Nanobody mutants against cell division protein FtsA

Target, FtsA from Chloroflexota (possibly a single domain of the protein): MKRRQIAAIDVGTSKICTVMADTENGDLRILGVGVVPSRGLQKGMVVNLNEAKEAIRESVSMAENCWL

Starting nanobody (VHH): QVQLVESGGGLVQAGGSLRLSCAASGRTSSIYQMGWFRQAPGKEREFVAAIRWSDGSTYYADSVKGRFTISRDNAKNTVYLQMNSLKPEDTAVYYCAAIVILTGLPGDPPFEDYWGQGTQVTVSS

Here is the predicted structure of the unmutated complex.
Amino acid sequence: MKRRQIAAIDVGTSKICTVMADTENGDLRILGVGVVPSRGLQKGMVVNLNEAKEAIRESVSMAENCWL
Amino acid sequence: QVQLVESGGGLVQAGGSLRLSCAASGRTSSIYQMGWFRQAPGKEREFVAAIRWSDGSTYYADSVKGRFTISRDNAKNTVYLQMNSLKPEDTAVYYCAAIVILTGLPGDPPFEDYWGQGTQVTVSS
Repeated sequence: MKRRQIAAIDVGTSKICTVMADTENGDLRILGVGVVPSRGLQKGMVVNLNEAKEAIRESVSMAENCWL
Repeated sequence: QVQLVESGGGLVQAGGSLRLSCAASGRTSSIYQMGWFRQAPGKEREFVAAIRWSDGSTYYADSVKGRFTISRDNAKNTVYLQMNSLKPEDTAVYYCAAIVILTGLPGDPPFEDYWGQGTQVTVSS
């Protein structure tokens, strides 16, 4: 409605990357990026839930801190 | 929301086989991976096997590699664990798990894990 914010989380073998963007006015603008080392994953699959959850949360928190 | 229903556990002699099933329902389009964890008495829950939903690639714990096979039926949103050459140390409650990694609005939980009720596998010597 007013603005649309989107987030994408890329869970890779060595790093987790979160990108936050704004799509207002039809343009894509990057608001924040969070990149952390992967933890709790093997070959891109979650094998340790607590470690993977923490790493993903860290990536998201880093991205959120960029845009304010 | 993802609901998981497990079946196929039981009692088997060492060297035997069992096949576990786990059917997923609900918002299954968001699933990142499905797989199995197990918990033996007095031990922490440990990873057994998983299949990534996007490309069907698989990963196994070293302790089960070569004996267990994970597979899926895409049409039924169901994963299977074929357990061959069972050993007494495989005795545990086996839990089906679905992992959802959310992409969407900031503030939504970025990671959700869903679990079945668990099914007992007992391997007698």

The site combined a target strand (Ala7 to Val11), a loop (Gln42 to Val47) and a helix (Leu49 to Trp67). The binder's Tyr32 and Gln33 in CDR1, Arg52 and Tyr59 in CDR2 and framework Phe47 met the loop. CDR3 lay against the strand and helix, while framework Phe37 and Trp115 rested on target Leu49. Residues are numbered sequentially along each chain, without an antibody numbering scheme.

All structures were predicted, and every effect on binding was computed from them rather than measured. Each mutant was built on the running best, initially the starting nanobody, and compared with it.

1. G104T and L105S in CDR3 were predicted to be tolerated, with no clear gain, and were not kept. Binder Gly104 had formed a backbone hydrogen bond with target Ala7, whereas Thr104 only brushed target Arg4 to Ala7. Ser105 lost the leucine's faint contact with target Gln5, and binder Phe37 gained packing on target Val47. The backbone bond therefore seemed dispensable.

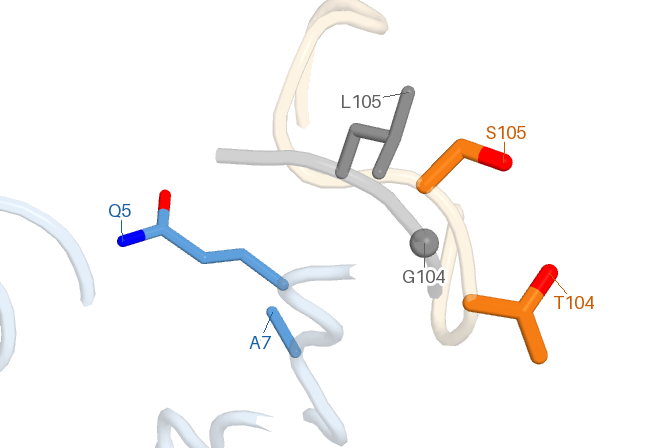
G104T and L105S beside target Gln5 and Ala7, with old side chains in gray, new ones in orange and target residues in blue. Throughout, dashed lines are the polar contacts of just the one model drawn; the text follows the consensus of the predictions, so the two can differ.

2. With T103A and G104Y in CDR3, the modelled interface held steady, and the running best stayed. Binder Thr103 had packed against target Ala8, while the smaller alanine merely grazed target Ala7 and Ile9. Tyr104 preserved the backbone bond to target Ala7, but its ring added no firm packing.

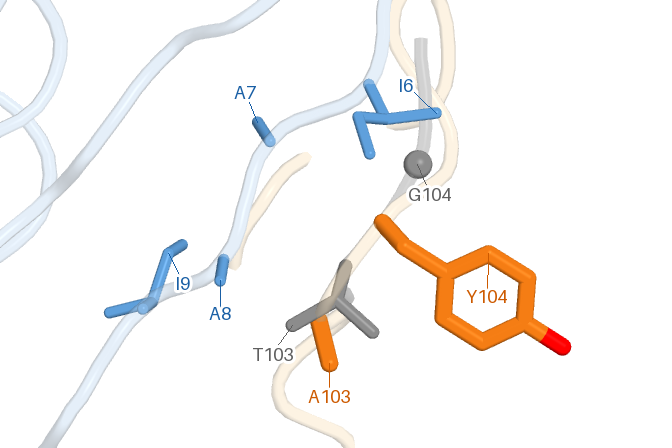
T103A and G104Y with target Ile6, Ala7, Ala8 and Ile9.

3. The CDR3 mutations I99D and T103S were predicted to be severely damaging and were discarded. Binder Ile99 had lightly touched target Val46 and Leu49, and Thr103 had met target Ala8. The mutant could not be placed reliably, so its contacts were unknown. A charge beside that hydrophobic patch seemed a likelier cause than trimming position 103, where alanine had been tolerated.

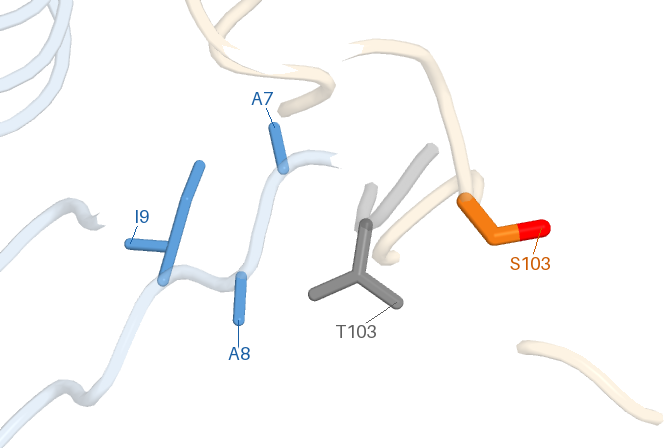
T103S near target Ala7, Ala8 and Ile9, with the mutant laid onto the earlier design's pose.

4. Q33A in CDR1 and G104R in CDR3 made the modelled interface deteriorate sharply, and neither was kept. Binder Gln33 had packed against target Met45 and Val46 and hydrogen-bonded to the Val46 backbone, while Gly104 had bonded to target Ala7. No dependable pose emerged. An alanine side chain cannot form the glutamine's bond, a plausible cause, although the bulky, charged arginine may have contributed.

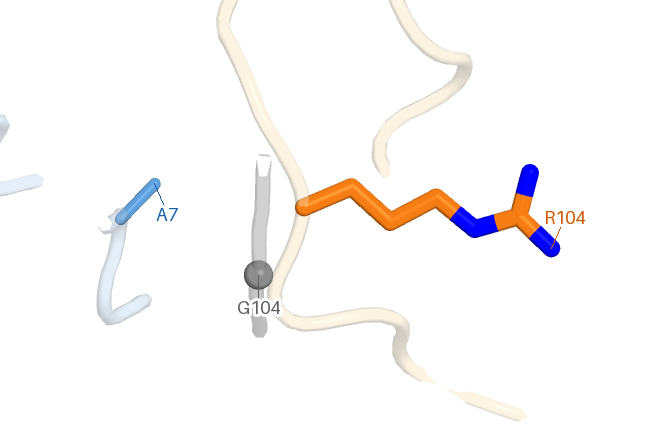
G104R next to target Ala7.

5. Q33L in CDR1 with Y59T in CDR2 was predicted to be highly damaging, and the mutant was dropped. Binder Tyr59 had covered target Gln42, Lys43, Met45 and Val47, on the loop also held by binder Gln33. Leucine is close to glutamine in size but lacks its amide, which again suggested a need for the hydrogen bond. With the pose uncertain, the mutations' effects could not be separated.

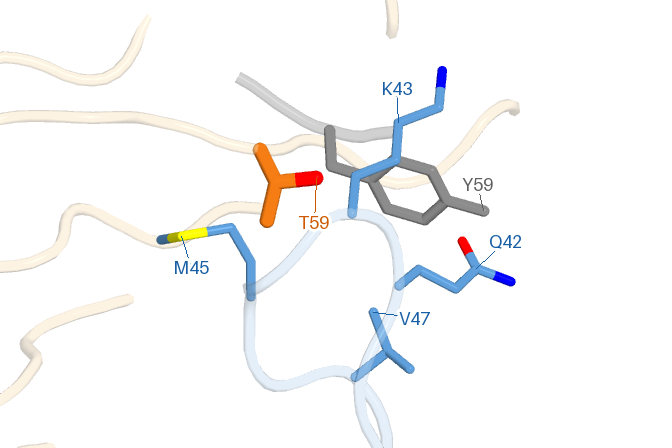
Y59T with target Gln42, Lys43, Met45 and Val47.

6. T58I in CDR2 and G104Y in CDR3 were predicted to be tolerated but did not displace the running best. Binder position 58 only skimmed target Met45 with either side chain. Here Tyr104 lacked the backbone bond to target Ala7, and binder Thr103 lost its packing on target Ala8, while binder Phe37 picked up target Val47. Those strand contacts apparently mattered little.

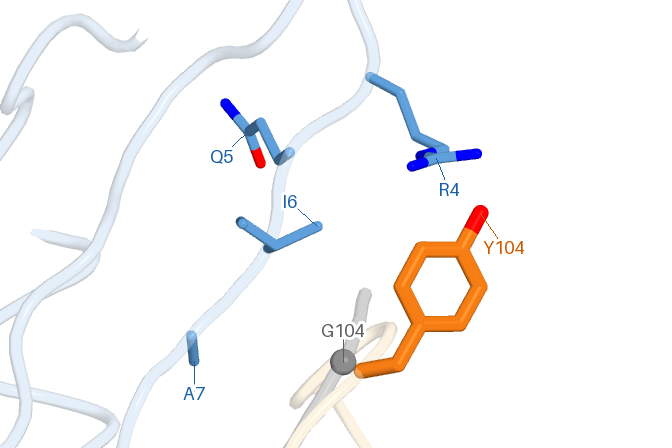
G104Y alongside target Arg4, Gln5, Ile6 and Ala7.

7. After R52I in CDR2 and F111T in CDR3, the modelled interface deteriorated, and both were set aside. Ile52 packed against target Met45 as the arginine had. Binder Phe111, however, had contacted target Val46, Leu49, Lys53 and Ile56, and threonine reached only Ile56. Binder Phe37 also lost target Leu49. The short, polar threonine probably underfilled this patch, despite new packing by binder Ala50 and Ile99 on the target loop.

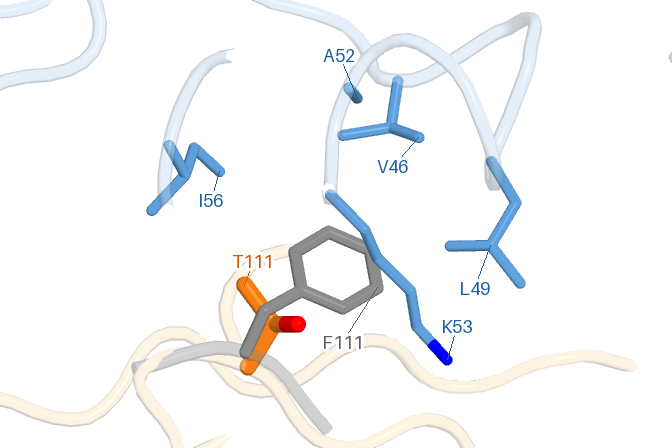
F111T among target Val46, Leu49, Ala52, Lys53 and Ile56.

8. R52W in CDR2 and G104W in CDR3 were predicted to be damaging and were not carried forward. Trp52 spread beyond target Met45 to Lys43 and Gly44, and binder Ile99 gained target Val46. Trp104 lost the backbone bond to target Ala7, and binder Thr103 lost target Ala8. The same losses had been tolerated in mutant 6, so the contacts did not explain the decline.

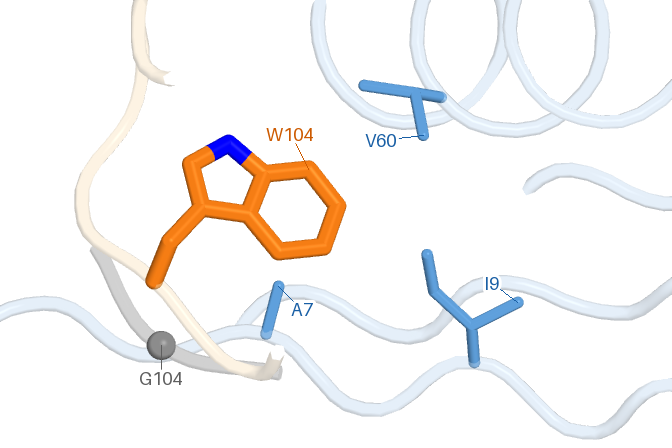
G104W with target Ala7, Ile9 and Val60.

9. Y59L in CDR2 and G104L in CDR3 left the modelled interface about as good as before, and neither was adopted. Leu59 retained target Gln42, Lys43 and Met45 but not Val47, while Leu104 gave up the bond to target Ala7. Binder Arg52 gained a hydrogen bond to the backbone of target Lys43. Position 59 thus appeared not to need an aromatic ring.

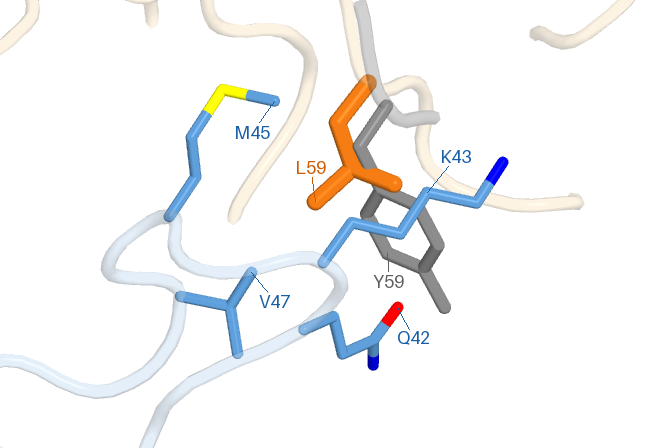
Y59L against target Gln42, Lys43, Met45 and Val47.

10. L102M and T103Y in CDR3 were predicted to be advantageous, and this mutant became the running best. Met102, like the leucine, only grazed target Ile9. Where Thr103 had met target Ala8, Tyr103 packed against target Ala7, Met20, Val60 and Glu64 and hydrogen-bonded to Glu64. Binder Ile99 gained target Val46, although Gly104 lost its backbone bond and Pro106 left target Gln5 and Met20. A ring spanning strand and helix, with a hydroxyl suited to the glutamate, was the likely benefit, though T103Y was not tested alone.

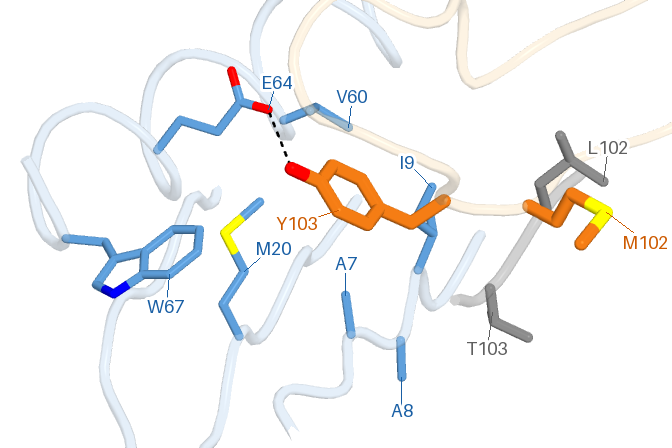
T103Y and L102M with target Ala7, Ala8, Ile9, Met20, Val60, Glu64 and Trp67.

11. With I51V in CDR2 and F111M in CDR3, the modelled interface improved, and both joined L102M and T103Y in the running best. Binder position 51 remained in marginal contact with target Met45. Met111 kept the phenylalanine's partners, target Val46, Leu49, Lys53 and Ile56, and added Ala52, while binder Ile99 drew back from target Val46 and Leu49. Flexible methionine may have fitted this hydrophobic surface better than a rigid ring, but a contribution from Val51 could not be excluded.

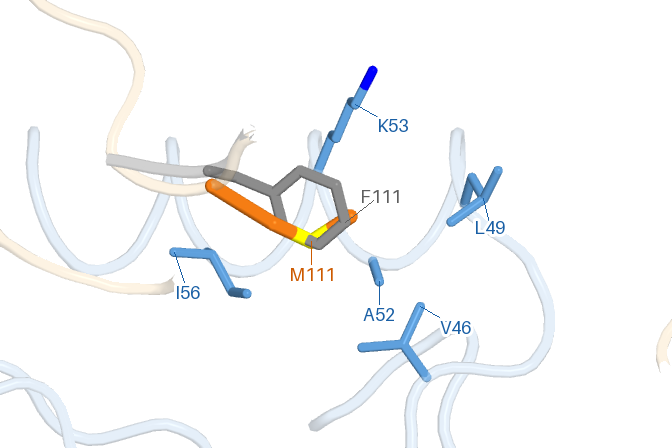
F111M among target Val46, Leu49, Ala52, Lys53 and Ile56.

12. Q33W in CDR1 and P109W in CDR3 were predicted to be severely damaging and were rejected. No trustworthy pose was obtained. Binder Pro109 had scarcely met target Arg57, whereas Gln33 had held target Met45 and Val46. Trp33 may have crowded that loop while removing the amide's bond, and replacing the proline may have altered the shape of CDR3.

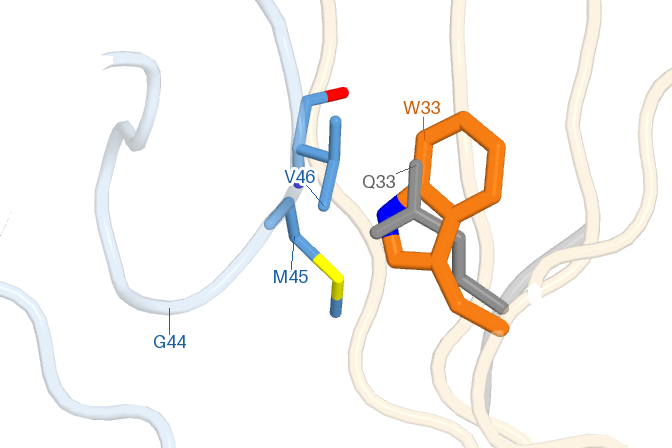
Q33W beside target Gly44, Met45 and Val46.

13. Y103S and D113N in CDR3 caused the modelled interface to deteriorate, so the running best stood. Ser103 had no stable target contact, giving up the tyrosine's packing and its bond to target Glu64. Asn113 still lay against target Leu49, but the aspartate's salt bridge to target Lys53 became a hydrogen bond. Either loss could have mattered, and renewed packing by binder Ile99 on target Val46 and Leu49 did not compensate.

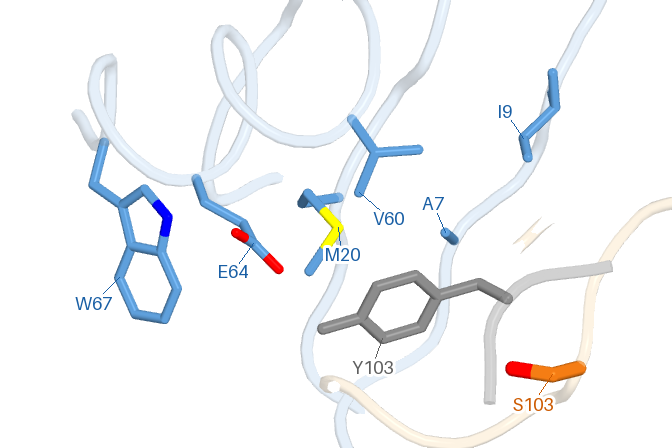
Y103S with target Ala7, Ile9, Met20, Val60, Glu64 and Trp67.

14. Under Y32L in CDR1 and P106T in CDR3, the modelled interface deteriorated greatly, and both were discarded. Leu32 kept target Val11 but lacked the tyrosine's hydrogen bond to the target Gly44 backbone, and Thr106 lost a faint contact with target Glu64. Binder Arg52 gained bonds to the backbones of target Val11 and Gly44. Binder Ile101 lost target Ile56 and Tyr103 lost target Met20, suggesting that disturbed CDR3 packing added to the cost.

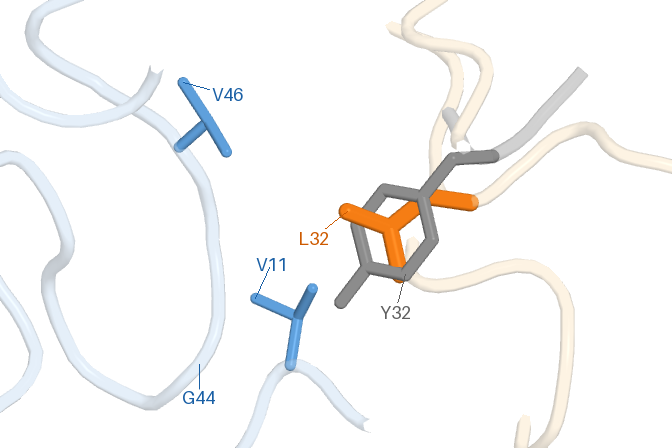
Y32L near target Val11, Gly44 and Val46.

15. Y32K in CDR1 together with D113S in CDR3 was predicted to be damaging, and the pair was not kept. Lys32 held neither target Val11 nor Gly44. Ser113 lost the salt bridge to target Lys53 and only brushed Leu49. Each position thus gave up packing and a polar interaction, which presumably outweighed a new bond from binder Arg52 to the target Lys43 backbone.

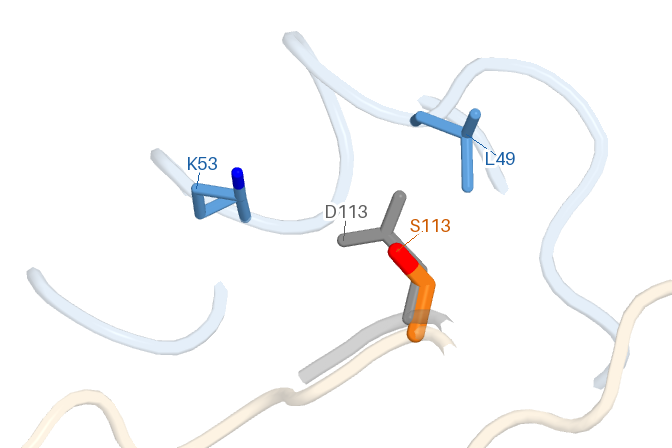
D113S with target Leu49 and Lys53.

16. S57I in CDR2 and P109E in CDR3 were predicted to be tolerated, leaving the running best unchanged. Binder position 57 stayed at the fringe of target Met45. Glu109 turned the proline's slight contact with target Arg57 into a salt bridge, yet brought no clear benefit, perhaps because pairing the charges only repaid the cost of shedding their water.

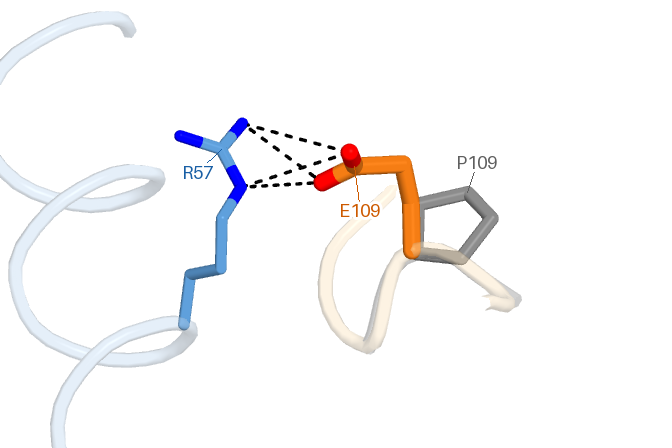
P109E next to target Arg57.

17. With S57T in CDR2 and Y103S in CDR3, the modelled interface deteriorated, and the mutant was dropped. Thr57 skimmed target Met45 just as serine had. Ser103 lightly touched target Ala7 and Ala8 but no longer reached Met20, Val60 or Glu64. Since the change at binder position 57 was mild and peripheral, losing the tyrosine was the probable cause.

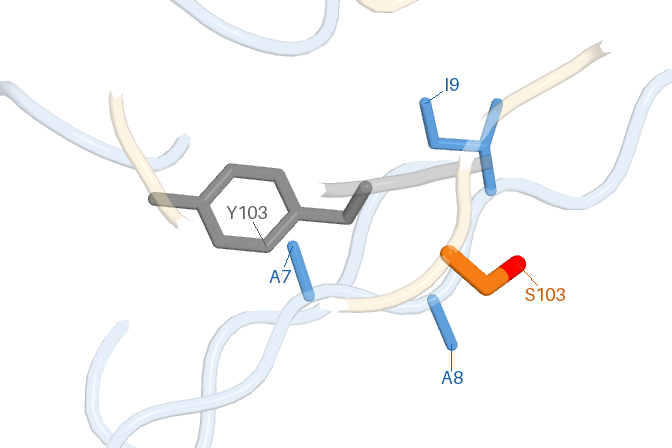
Y103S near target Ala7, Ala8 and Ile9, with the old binder laid onto the new pose.

18. Y59P in CDR2 and I101A in CDR3 were predicted to be highly damaging, and neither was retained. Binder Tyr59 had covered the target loop, and Ile101 had packed against target Ile9, Val11 and Ile56. The mutant's placement was too uncertain to give contacts. Proline could have distorted the binder's backbone, and alanine could have left a hydrophobic gap.

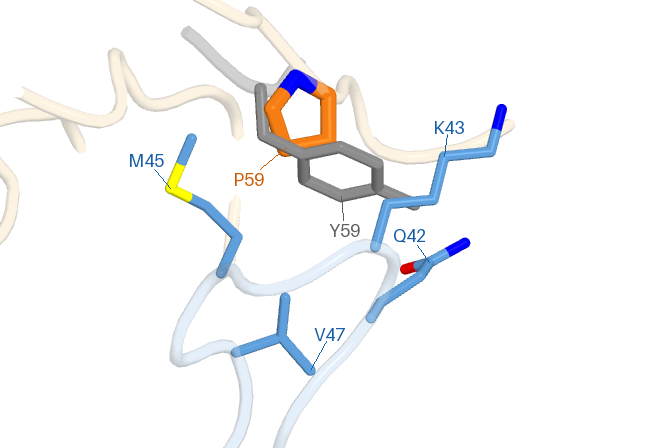
Y59P with target Gln42, Lys43, Met45 and Val47.

19. The CDR2 mutations S57G and Y59E were predicted to be tolerated without clear gain and were not adopted. Gly57 remained marginal to target Met45. Glu59 lost target Val47 but kept Gln42, Lys43 and Met45 and hydrogen-bonded to Gln42, while binder Arg52 bonded to the target Lys43 backbone. These polar contacts may have offset the missing ring.

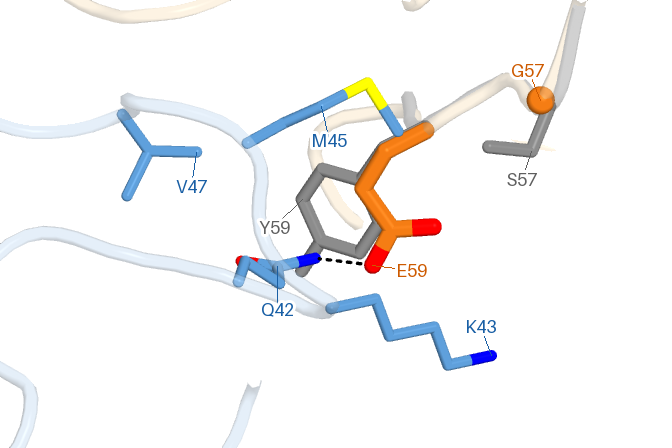
Y59E and S57G beside target Gln42, Lys43, Met45 and Val47.

The overall best was mutant 11, carrying I51V, L102M, T103Y and F111M. Its interface was confidently modelled and was predicted to be far better than that of the starting nanobody.

Final sequence: QVQLVESGGGLVQAGGSLRLSCAASGRTSSIYQMGWFRQAPGKEREFVAAVRWSDGSTYYADSVKGRFTISRDNAKNTVYLQMNSLKPEDTAVYYCAAIVIMYGLPGDPPMEDYWGQGTQVTVSS

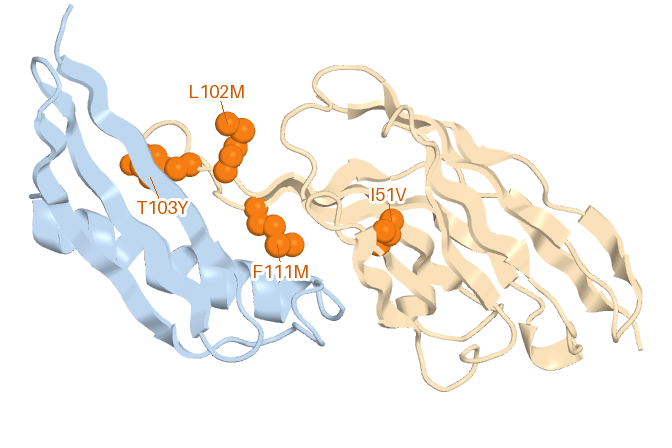
The whole final complex, with the target in pale blue, the binder in pale orange and side chains that differ from the start as orange spheres.

The predictions favored a binder that covered the target's hydrophobic strand and helix surfaces with CDR3. Tyrosine suited binder position 103, where it reached target Ala7, Met20, Val60 and Glu64. Position 111 called for a sizeable hydrophobic side chain, with methionine in the best design. Binder Ile101 and Pro110 added packing around target Ile56, acidic Asp113 paired with target Lys53, and framework aromatics covered target Val47 and Leu49.

On the target loop, the predictions favored side chains that both packed and bonded to the backbone: binder Tyr32 to target Gly44, and binder Gln33 to target Val46. Binder position 59 accepted tyrosine, leucine or glutamate, while changes at 57, 58, 104 and 105 offered no gain. The models argued against replacing binder Tyr32 or Gln33, putting small side chains in place of Ile101, Tyr103 or Met111, and introducing aspartate at 99 or proline at 59. Because every mutant carried paired mutations, these preferences for single positions remained inferences.